Student: The target is 2-phosphoglycerate kinase from Ktedonobacterales, with this sequence: MSTSQRRQGPQQRWRVLLLGGSSGTGKSSIARQLAARLEISWLQVDDLRLALQNSRVSFPEKAHTDALYFFTRPGIWHGSPEALSQALIAVGETLRPALEIVIANHIDIDAPVILEGDGILPSLLENPLMHQHKNSGRLQAVFLQEPDKKLLSSNIAQRGRGTAGMSEEELRTEAGAKWLYGQWLAHEARRRGLPVLEPQPWETLGARILGTC

The starting minibinder is: SSLEDVEKLLEQLKKAKTRKEAIALLIKIIRAMADIVQEDADDLDDDDDEEDKKIILYAVAGLAMLRNGNPKGKRDGERYLEAFLRRLRRRS

Modelled complex:
């Protein structure tokens, strides 16, 4: 009973692995595979955002509430890709307190987790407590960047979820915005000395992610 | 919403038989707590407001973990909810 679970416990030094990058990079697929292989928890940041949205949480600061609900509005994918990319950054900033609680809690209770999502900003590690956890090796962060814009666009279009009923123009705008956002994430990660990996070749991605930890 | 409403929902949550039922009840509980926190913000100092916001975020994290089909995620979600309940009890 307990022996098997102890062997399934954390063999790695980290307790939280952050896996960032834009939609279309394969984050969810590889996070699921790694979590199953390591026999640890896995959490999508999208589920945190959805929990806040579905509970109709609002913030005293209007800008934070606007960011949380921005992409729930109809017809949103008609704006400029640049402006929409900035809105994605704002969502990440709004989610920061929830991410910090998840990170701190899993470290405190010694319960390993992979936390993945495009809402994970590299600047999260500037928080003093997060920086401390990174330095101790308990928190690791890896970002995926798809260098092929056409492949990213194709991956986004093929998801089904979130693209149903969108026109070709809306799909192009979404892909453009997420491309810009993914490049920005990678740049910000590199600037902070955080690993940035290409998803391809897929067969080695899991090992490459774990190798940076 | 009132603390009475939250307690009633918590009793229903203890009896929930499915993940779908539990998720629906957690959403109602989080909404009720958010309403209470908003109402109290006009009367309370900033330290109490920050702790109440953290309490809500524990419940949100618990909900998010329970939506995950991974067995370890389910157990972690339950632990978040236990922490949420303990903090809520201490608040009163």
């Amino acid at each position: 009973m307990s022996t098997s679970q102890r062997r399934q416990g954390p063999q790695q030094r980290w307790r939280v692995l952050l896996l960032g990058g834009s939609s279309g990079t394969g984050k969810s697929s590889i996070a699921r595979q790694l979590a199953a292989r390591l026999e640890i928890s896995w959490l999508q940041v999208d589920d945190l955002r959805l929990a806040l949205q579905n509970s109709r949480v609002s913030f005293p600061e209007k800008a934070h509430t606007d960011a949380l609900y921005f992409f729930t509005r109809p017809g949103i994918w008609h704006g400029s890709p640049e402006a929409l990319s900035q809105a994605l950054i704002a969502v990440g900033e709004t989610l920061r307190p929830a991410l910090e609680i998840v990170i701190a809690n899993h470290i405190d209770i010694d319960a390993p987790v992979i936390l993945e999502g495009d809402g994970i900003l590299p600047s999260l590690l500037e928080n003093p407590l997060m920086h401390q956890h990174k330095n101790s090796g308990r928190l690791q962060a890896v970002f995926l960047q798809e260098p092929d814009k056409k492949l990213l666009s194709s991956n986004i279009a093929q998801r089904g979820r979130g693209t149903a009923g969108m026109s070709e123009e809306e799909l192009r705008t979404e892909a453009g915005a997420k491309w810009l956002y993914g490049q920005w994430l990678a740049h910000e990660a590199r600037r902070r000395g955080l690993p940035v990996l290409e998803p391809q070749p897929w067969e080695t991605l899991g090992a490459r992610i774990l190798g940076t930890c | 919403s009132s603390l009475e409403d939250v307690e009633k929902l918590l009793e229903q949550l203890k009896k929930a038989k499915t993940r779908k039922e539990a998720i629906a009840l957690l959403i109602k509980i989080i909404r009720a707590m958010a309403d209470i926190v908003q109402e109290d913000a006009d009367d309370l100092d900033d330290d109490d407001d920050e702790e109440d916001k953290k309490i809500i975020l524990y419940a949100v994290a618990g909900l998010a973990m329970l939506r995950n089909g991974n067995p370890k995620g389910k157990r972690d979600g339950e632990r978040y909810l236990e922490a949420f309940l303990r903090r809520l009890r201490r608040r009163s």

Tutor: Every structure and binding outcome here is a prediction from a modelled interface, not a measurement.

Student: In the first round, does the substitution A61->I push the binder's affinity up or down?

Tutor: Up, by prediction. A61, on the binder's third helix, only grazes the target's L48 and V102, whereas isoleucine rests against its I101 and V102. The larger nonpolar side chain probably fills room that alanine leaves empty, outweighing a lost salt bridge between binder R67 and target D47. This variant becomes the parent, the best design so far, on which the next substitution is made.

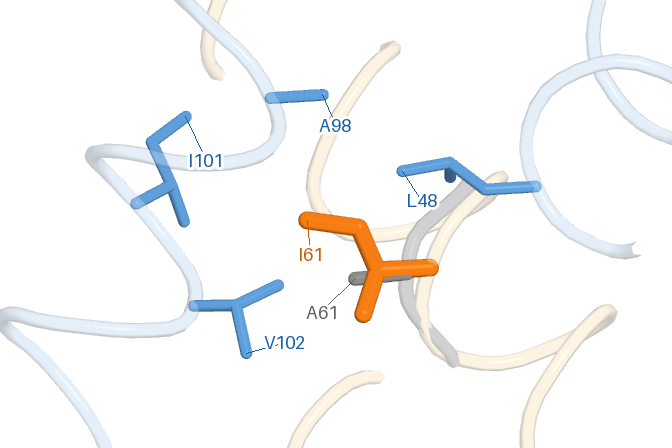
A61->I, with the old side chain gray, the new one orange, and target residues L48, A98, I101 and V102 blue. Only one of the repeated predictions is pictured each time, with dashes for its possible hydrogen bonds; some don't hold up in repeat predictions, and the text doesn't count them.

Student: Rank D76->R against the parent: which binds more strongly?

Tutor: The parent is predicted to, by a wide margin. D76, on the binder's fourth helix, hydrogen-bonds to target S41 and lies against H106. Arginine keeps the histidine contact but loses the bond. It also reverses the charge and adds bulk, which may matter more than the bond itself.

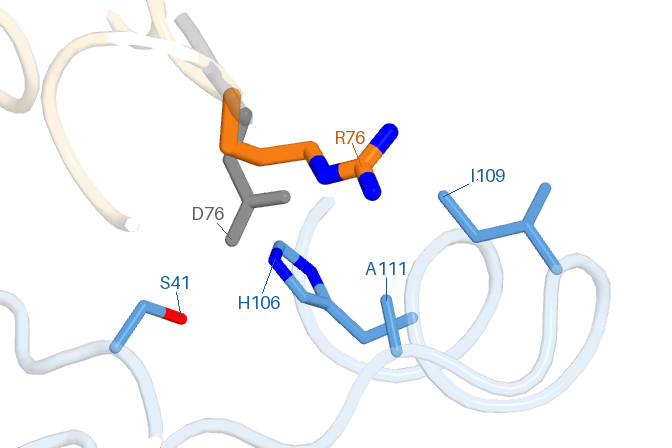
D76->R beside target S41, H106, I109 and A111.

Student: What is your verdict on Q38->N: a help, a hindrance, or neither?

Tutor: Neither, in the model. Q38, on the binder's second helix, just brushes S58 in a target loop. The shorter asparagine makes a hydrogen bond to that serine, but perhaps gains little over bonding to water. The parent keeps Q38.

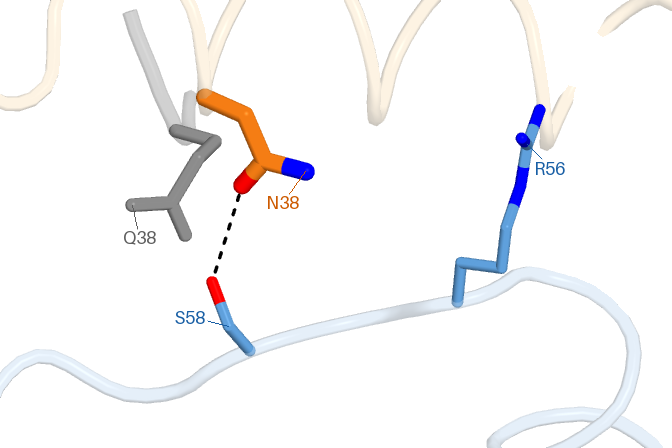
Q38->N with target R56 and S58.

Student: Judge the A34->N variant: does binding drop?

Tutor: No, predicted binding climbs. Alanine on the second helix makes only faint contact with the target's S55, R56 and V57. Asparagine hydrogen-bonds to the backbone of R56, plausibly securing that loop with an amide where a methyl group has little to offer. Elsewhere, binder Q38 gains a bond to target S58, while binder N70 loses its bond to the backbone of target I40. N34 joins the parent.

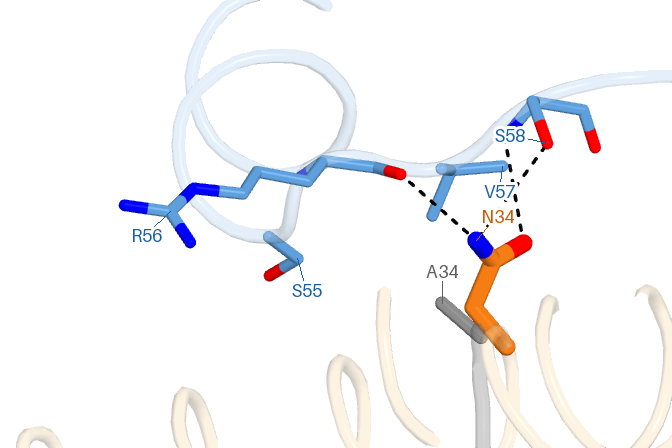
A34->N alongside target S55, R56, V57 and S58.

Student: Compared with the parent, does Y80->F improve binding?

Tutor: No, computed binding declines sharply. Y80, on the binder's fourth helix, sits against the target's N105 and H106 and hydrogen-bonds to them. With phenylalanine the binder cannot be placed reliably, so its new contacts are unknown. Since only the hydroxyl is removed, that polar tip seems important.

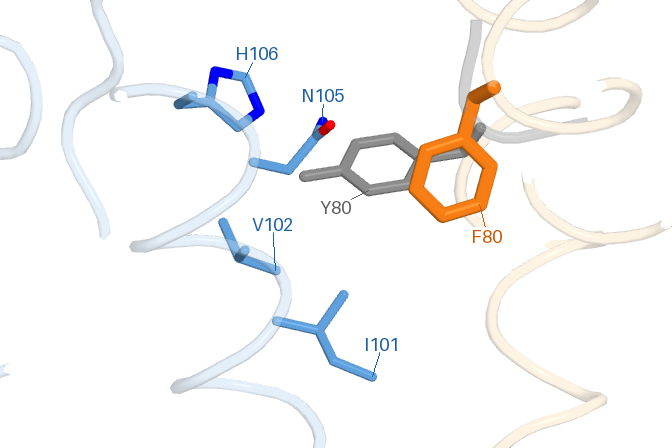
Y80->F, with the variant laid onto the parent's pose, near target I101, V102, N105 and H106.

Student: Does K53->I move affinity up or down?

Tutor: Up, the model says. K53, on the binder's third helix, touches target P60, while isoleucine settles against the neighbouring F59. A branched hydrocarbon probably suits this nonpolar stretch of loop better than a flexible, charged lysine. Binder D49 and I56 also pick up contacts with target P60 and V57 respectively, and binder R67 bonds to target N54, though the bond from Q38 to target S58 goes. I53 is carried forward.

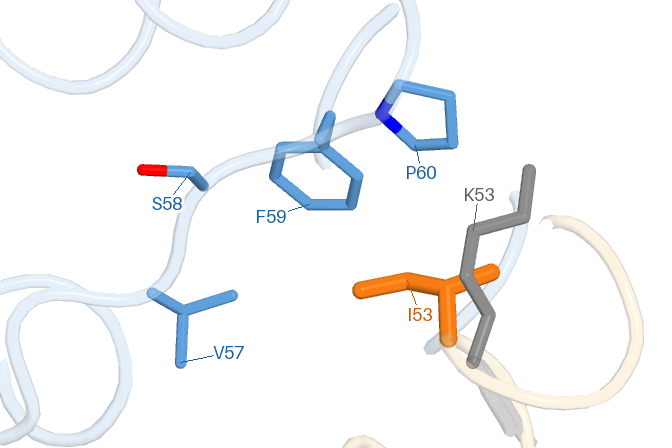
K53->I next to target V57, S58, F59 and P60.

Student: Which binds more strongly, L63->F or the parent?

Tutor: The parent is expected to be stronger. Either side chain meets target A51 from the third helix, but the ring reshuffles nearby contacts. Binder V60 and I61 reach target L48, V60 leaves target A51, and binder R67 trades its bond to target N54 for a salt bridge with D47. Binder R79 also loses target I109. The ring may be too bulky to sit here without disturbing its neighbours.

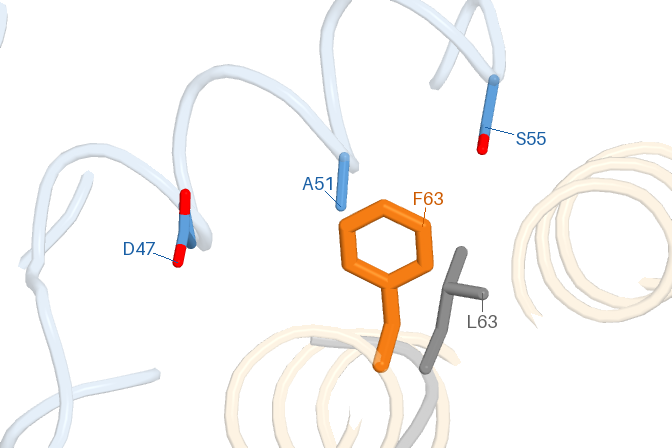
L63->F with target D47, A51 and S55.

Student: Is Y80->R a help, a hindrance, or neither?

Tutor: A major hindrance, as predicted binding goes. Tyrosine's packing and hydrogen bonds at target N105 and H106 give way to a complex too uncertain to interpret. Arginine can donate hydrogen bonds, so that ability alone appears insufficient. A rigid, uncharged ring may be needed too.

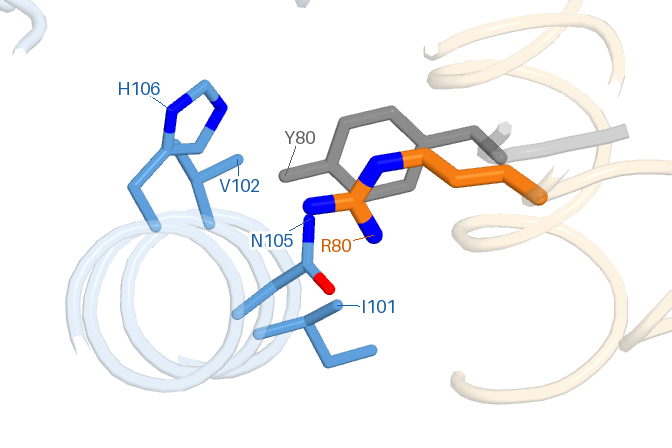
Y80->R, with the variant superimposed on the parent's pose, beside target I101, V102, N105 and H106.

Student: Judge R31->N: does binding drop?

Tutor: Yes, it drops steeply in the model. R31, on the binder's second helix, hydrogen-bonds to the backbone of target N54 and lies along S55 and R56. Asparagine loses the bond and scarcely reaches the latter residues, suggesting it is too short. Binder L63 and R67 also lose their holds on target A51 and N54, and new contacts from binder Q38 and K72 do not compensate.

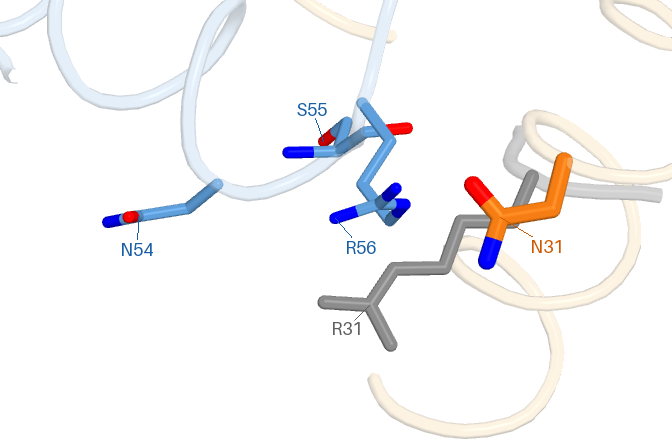
R31->N near target N54, S55 and R56.

Student: Does the D49->L version bind better than the parent?

Tutor: Yes, predicted binding improves. Both aspartate and leucine contact target P60 from the third helix, so the difference probably lies in chemistry: leucine covers proline's nonpolar ring without drawing a charge away from water. Binder Q38 gains contact with target S58, and binder R79 loses target I109. L49 enters the parent.

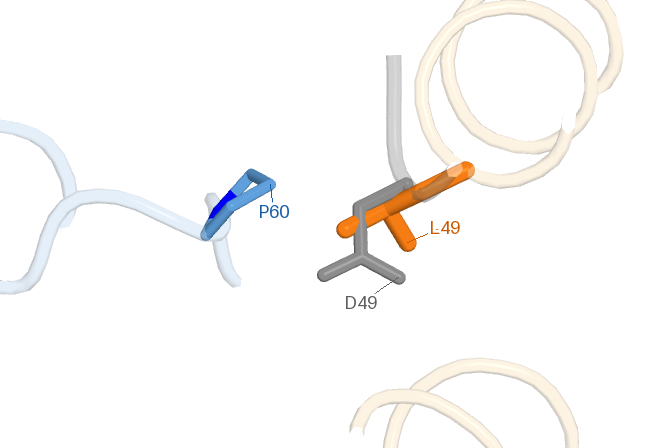
D49->L beside target P60.

Student: Does Y80->L send affinity up or down?

Tutor: Far down, by prediction. Leucine touches target N105 and I109, but gives up tyrosine's hydrogen bonds and its contact with H106. The binder shifts on the target, and its R67 and K72 lose contacts with target N54 and S41. Nonpolar bulk alone seems unable to anchor this position.

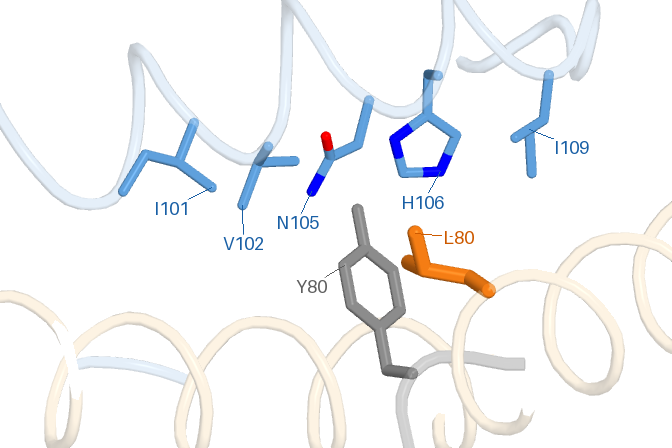
Y80->L among target I101, V102, N105, H106 and I109.

Student: Rank R31->K against the parent: which is stronger?

Tutor: Neither; they look equivalent in the model. Lysine lacks arginine's bond to the backbone of target N54, yet still lies along S55 and R56, with its positive charge likewise close to that of R56. This suggests that a long side chain's packing counts for more than the bond. The parent keeps R31.

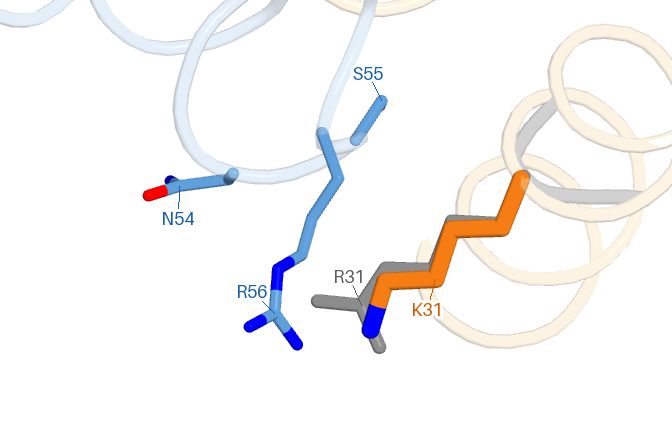
R31->K with target N54, S55 and R56.

Student: What is the verdict on Y80->W: help, hindrance, or neither?

Tutor: Neither, according to the prediction. Tryptophan spreads over target I101, V102, N105 and H106 and keeps a hydrogen bond to H106. Binder R79 gains target I109, while binder D76 slips off H106. Like tyrosine, and unlike phenylalanine, arginine or leucine, tryptophan combines an aromatic ring with a hydrogen-bond donor, which is probably what this site needs. Y80 stays.

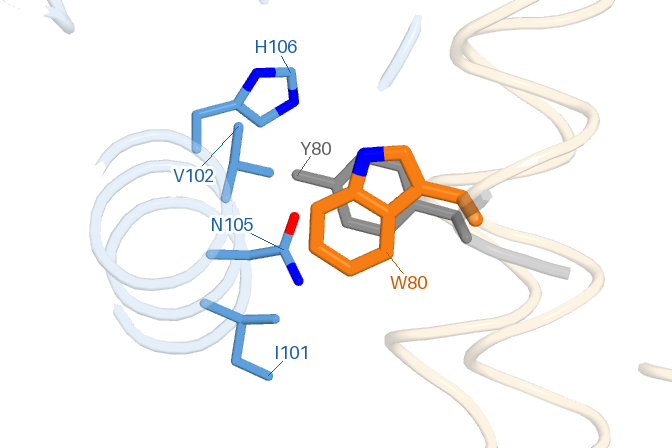
Y80->W alongside target I101, V102, N105 and H106.

Student: With D76->E, does binding drop?

Tutor: No, it is predicted to hold steady. Glutamate loses aspartate's hydrogen bond to target S41 and only skims S41, H106 and A111. That bond therefore looks dispensable, and arginine's poor showing here more likely reflects its positive charge or size. The parent retains D76.

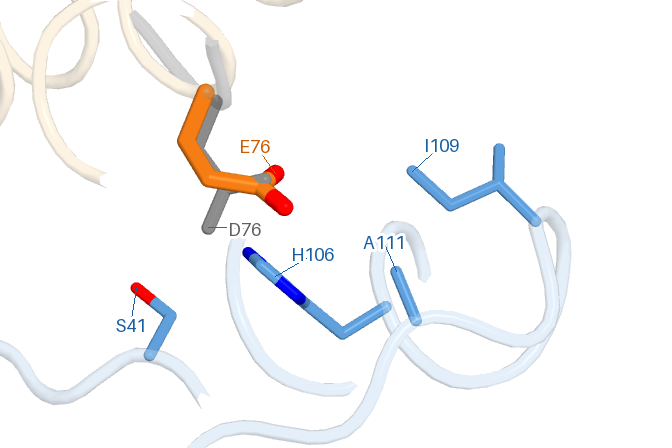
D76->E near target S41, H106, I109 and A111.

Student: Set against the parent, does I61->E improve binding?

Tutor: No, modelled binding declines severely. Isoleucine lies against target I101 and V102. Glutamate keeps V102 and bonds to target H106, but loses I101. Binder Y58 gains target N105, while binder I56, R67 and K72 each lose a contact. Burying a carboxylate among nonpolar side chains likely costs much more than the new bond repays.

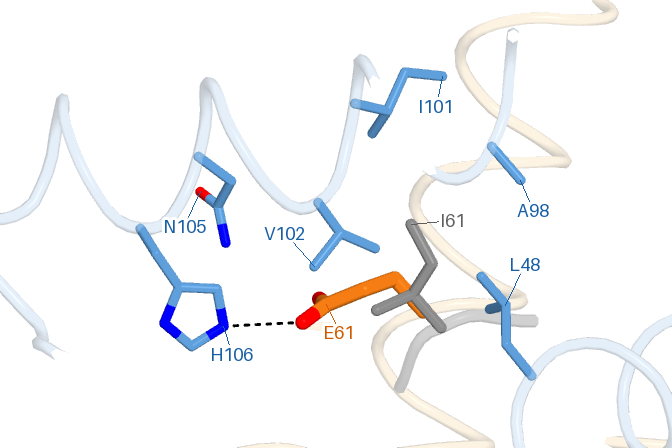
I61->E among target L48, A98, I101, V102, N105 and H106.

Student: Does I30->Y push affinity up or down?

Tutor: Down, and by a lot, in the prediction. I30, on the binder's second helix, rests on target S55. Tyrosine reaches A51 and N54 as well, and binder N34 gains a bond to the backbone of S55. However, binder L63, A64 and R67 lose their contacts with target A51, L48 and N54 respectively. The big ring seems to win its contacts by crowding out the third helix.

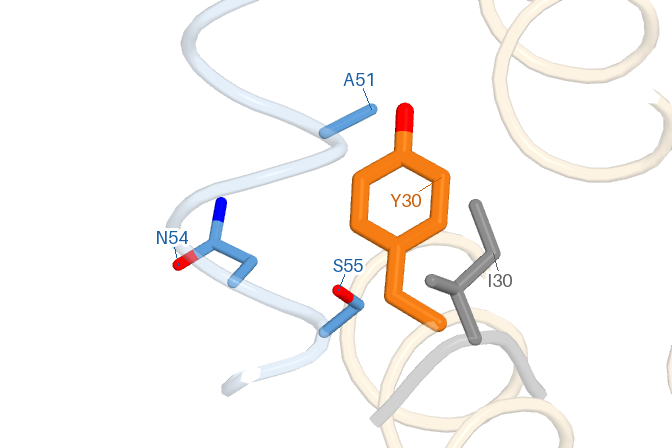
I30->Y, with the parent laid onto the variant's pose, beside target A51, N54 and S55.

Student: Between R31->Q and the parent, which binds more strongly?

Tutor: Neither; their predicted strengths are about equal. Glutamine preserves the bond to the backbone of target N54 and the contact with S55, while shedding both the packing against R56 and the nearby like charge. With lysine and glutamine tolerated but asparagine not, reach appears to matter more than charge. R31 remains.

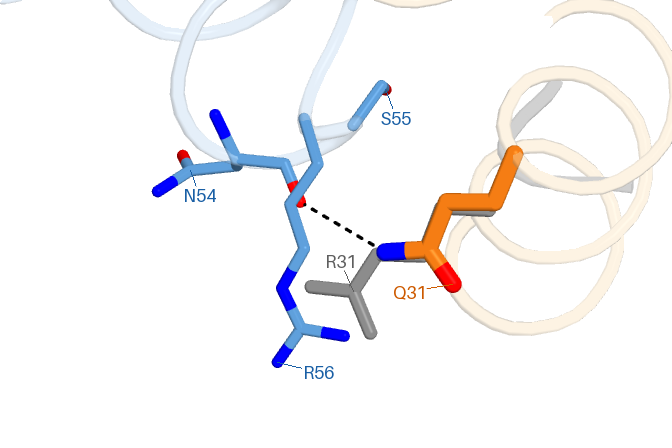
R31->Q next to target N54, S55 and R56.

Student: Is V60->A a help, a hindrance, or neither?

Tutor: Neither, really, as computed. V60, on the binder's third helix, contacts target A51 and L52, and alanine keeps only L52. Binder L57 gains target F59, and binder R67 loses its bond to target N54. The contacts do not clearly explain why the smaller side chain costs so little. The parent keeps V60.

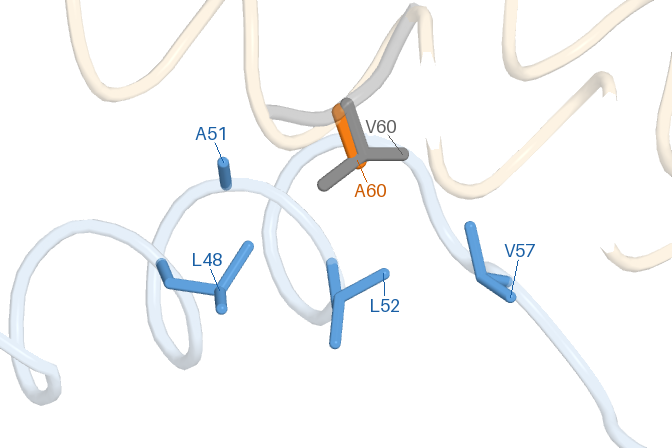
V60->A with target L48, A51, L52 and V57.

Student: Which design comes out best overall?

Tutor: The one carrying A61->I, A34->N, K53->I and D49->L. It is predicted to bind far better than the start, and its interface is modelled with confidence. Its sequence is: SSLEDVEKLLEQLKKAKTRKEAIALLIKIIRAMNDIVQEDADDLDDDDLEEDIKIILYAVIGLAMLRNGNPKGKRDGERYLEAFLRRLRRRS

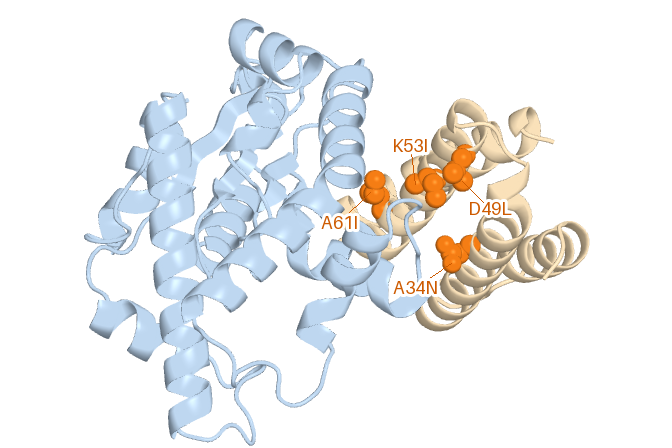
The whole final complex, with the target pale blue, the binder pale orange, and the side chains that differ from the start as orange spheres.

Student: What does this target want from a binder?

Tutor: The predictions favor nonpolar side chains along the binder's third helix: leucine at 49 and isoleucine at 53 over the target's F59 and P60 loop, and isoleucine at 61 against its I101 and V102. Position 63 does better with leucine than phenylalanine, while 60 accepts valine or alanine.

On the second helix, they favor asparagine at 34, bonding to the target's loop backbone, and a long polar side chain at 31 that reaches target S55, whether arginine, lysine or glutamine. On the fourth helix, they favor an acidic residue at 76 and, at 80, an aromatic ring that can hydrogen-bond to target H106, meaning tyrosine or tryptophan.

They weigh most heavily against glutamate at 61, arginine at 76, a bulky tyrosine at 30, a short asparagine at 31, and a side chain at 80 that lacks either the ring or the donor.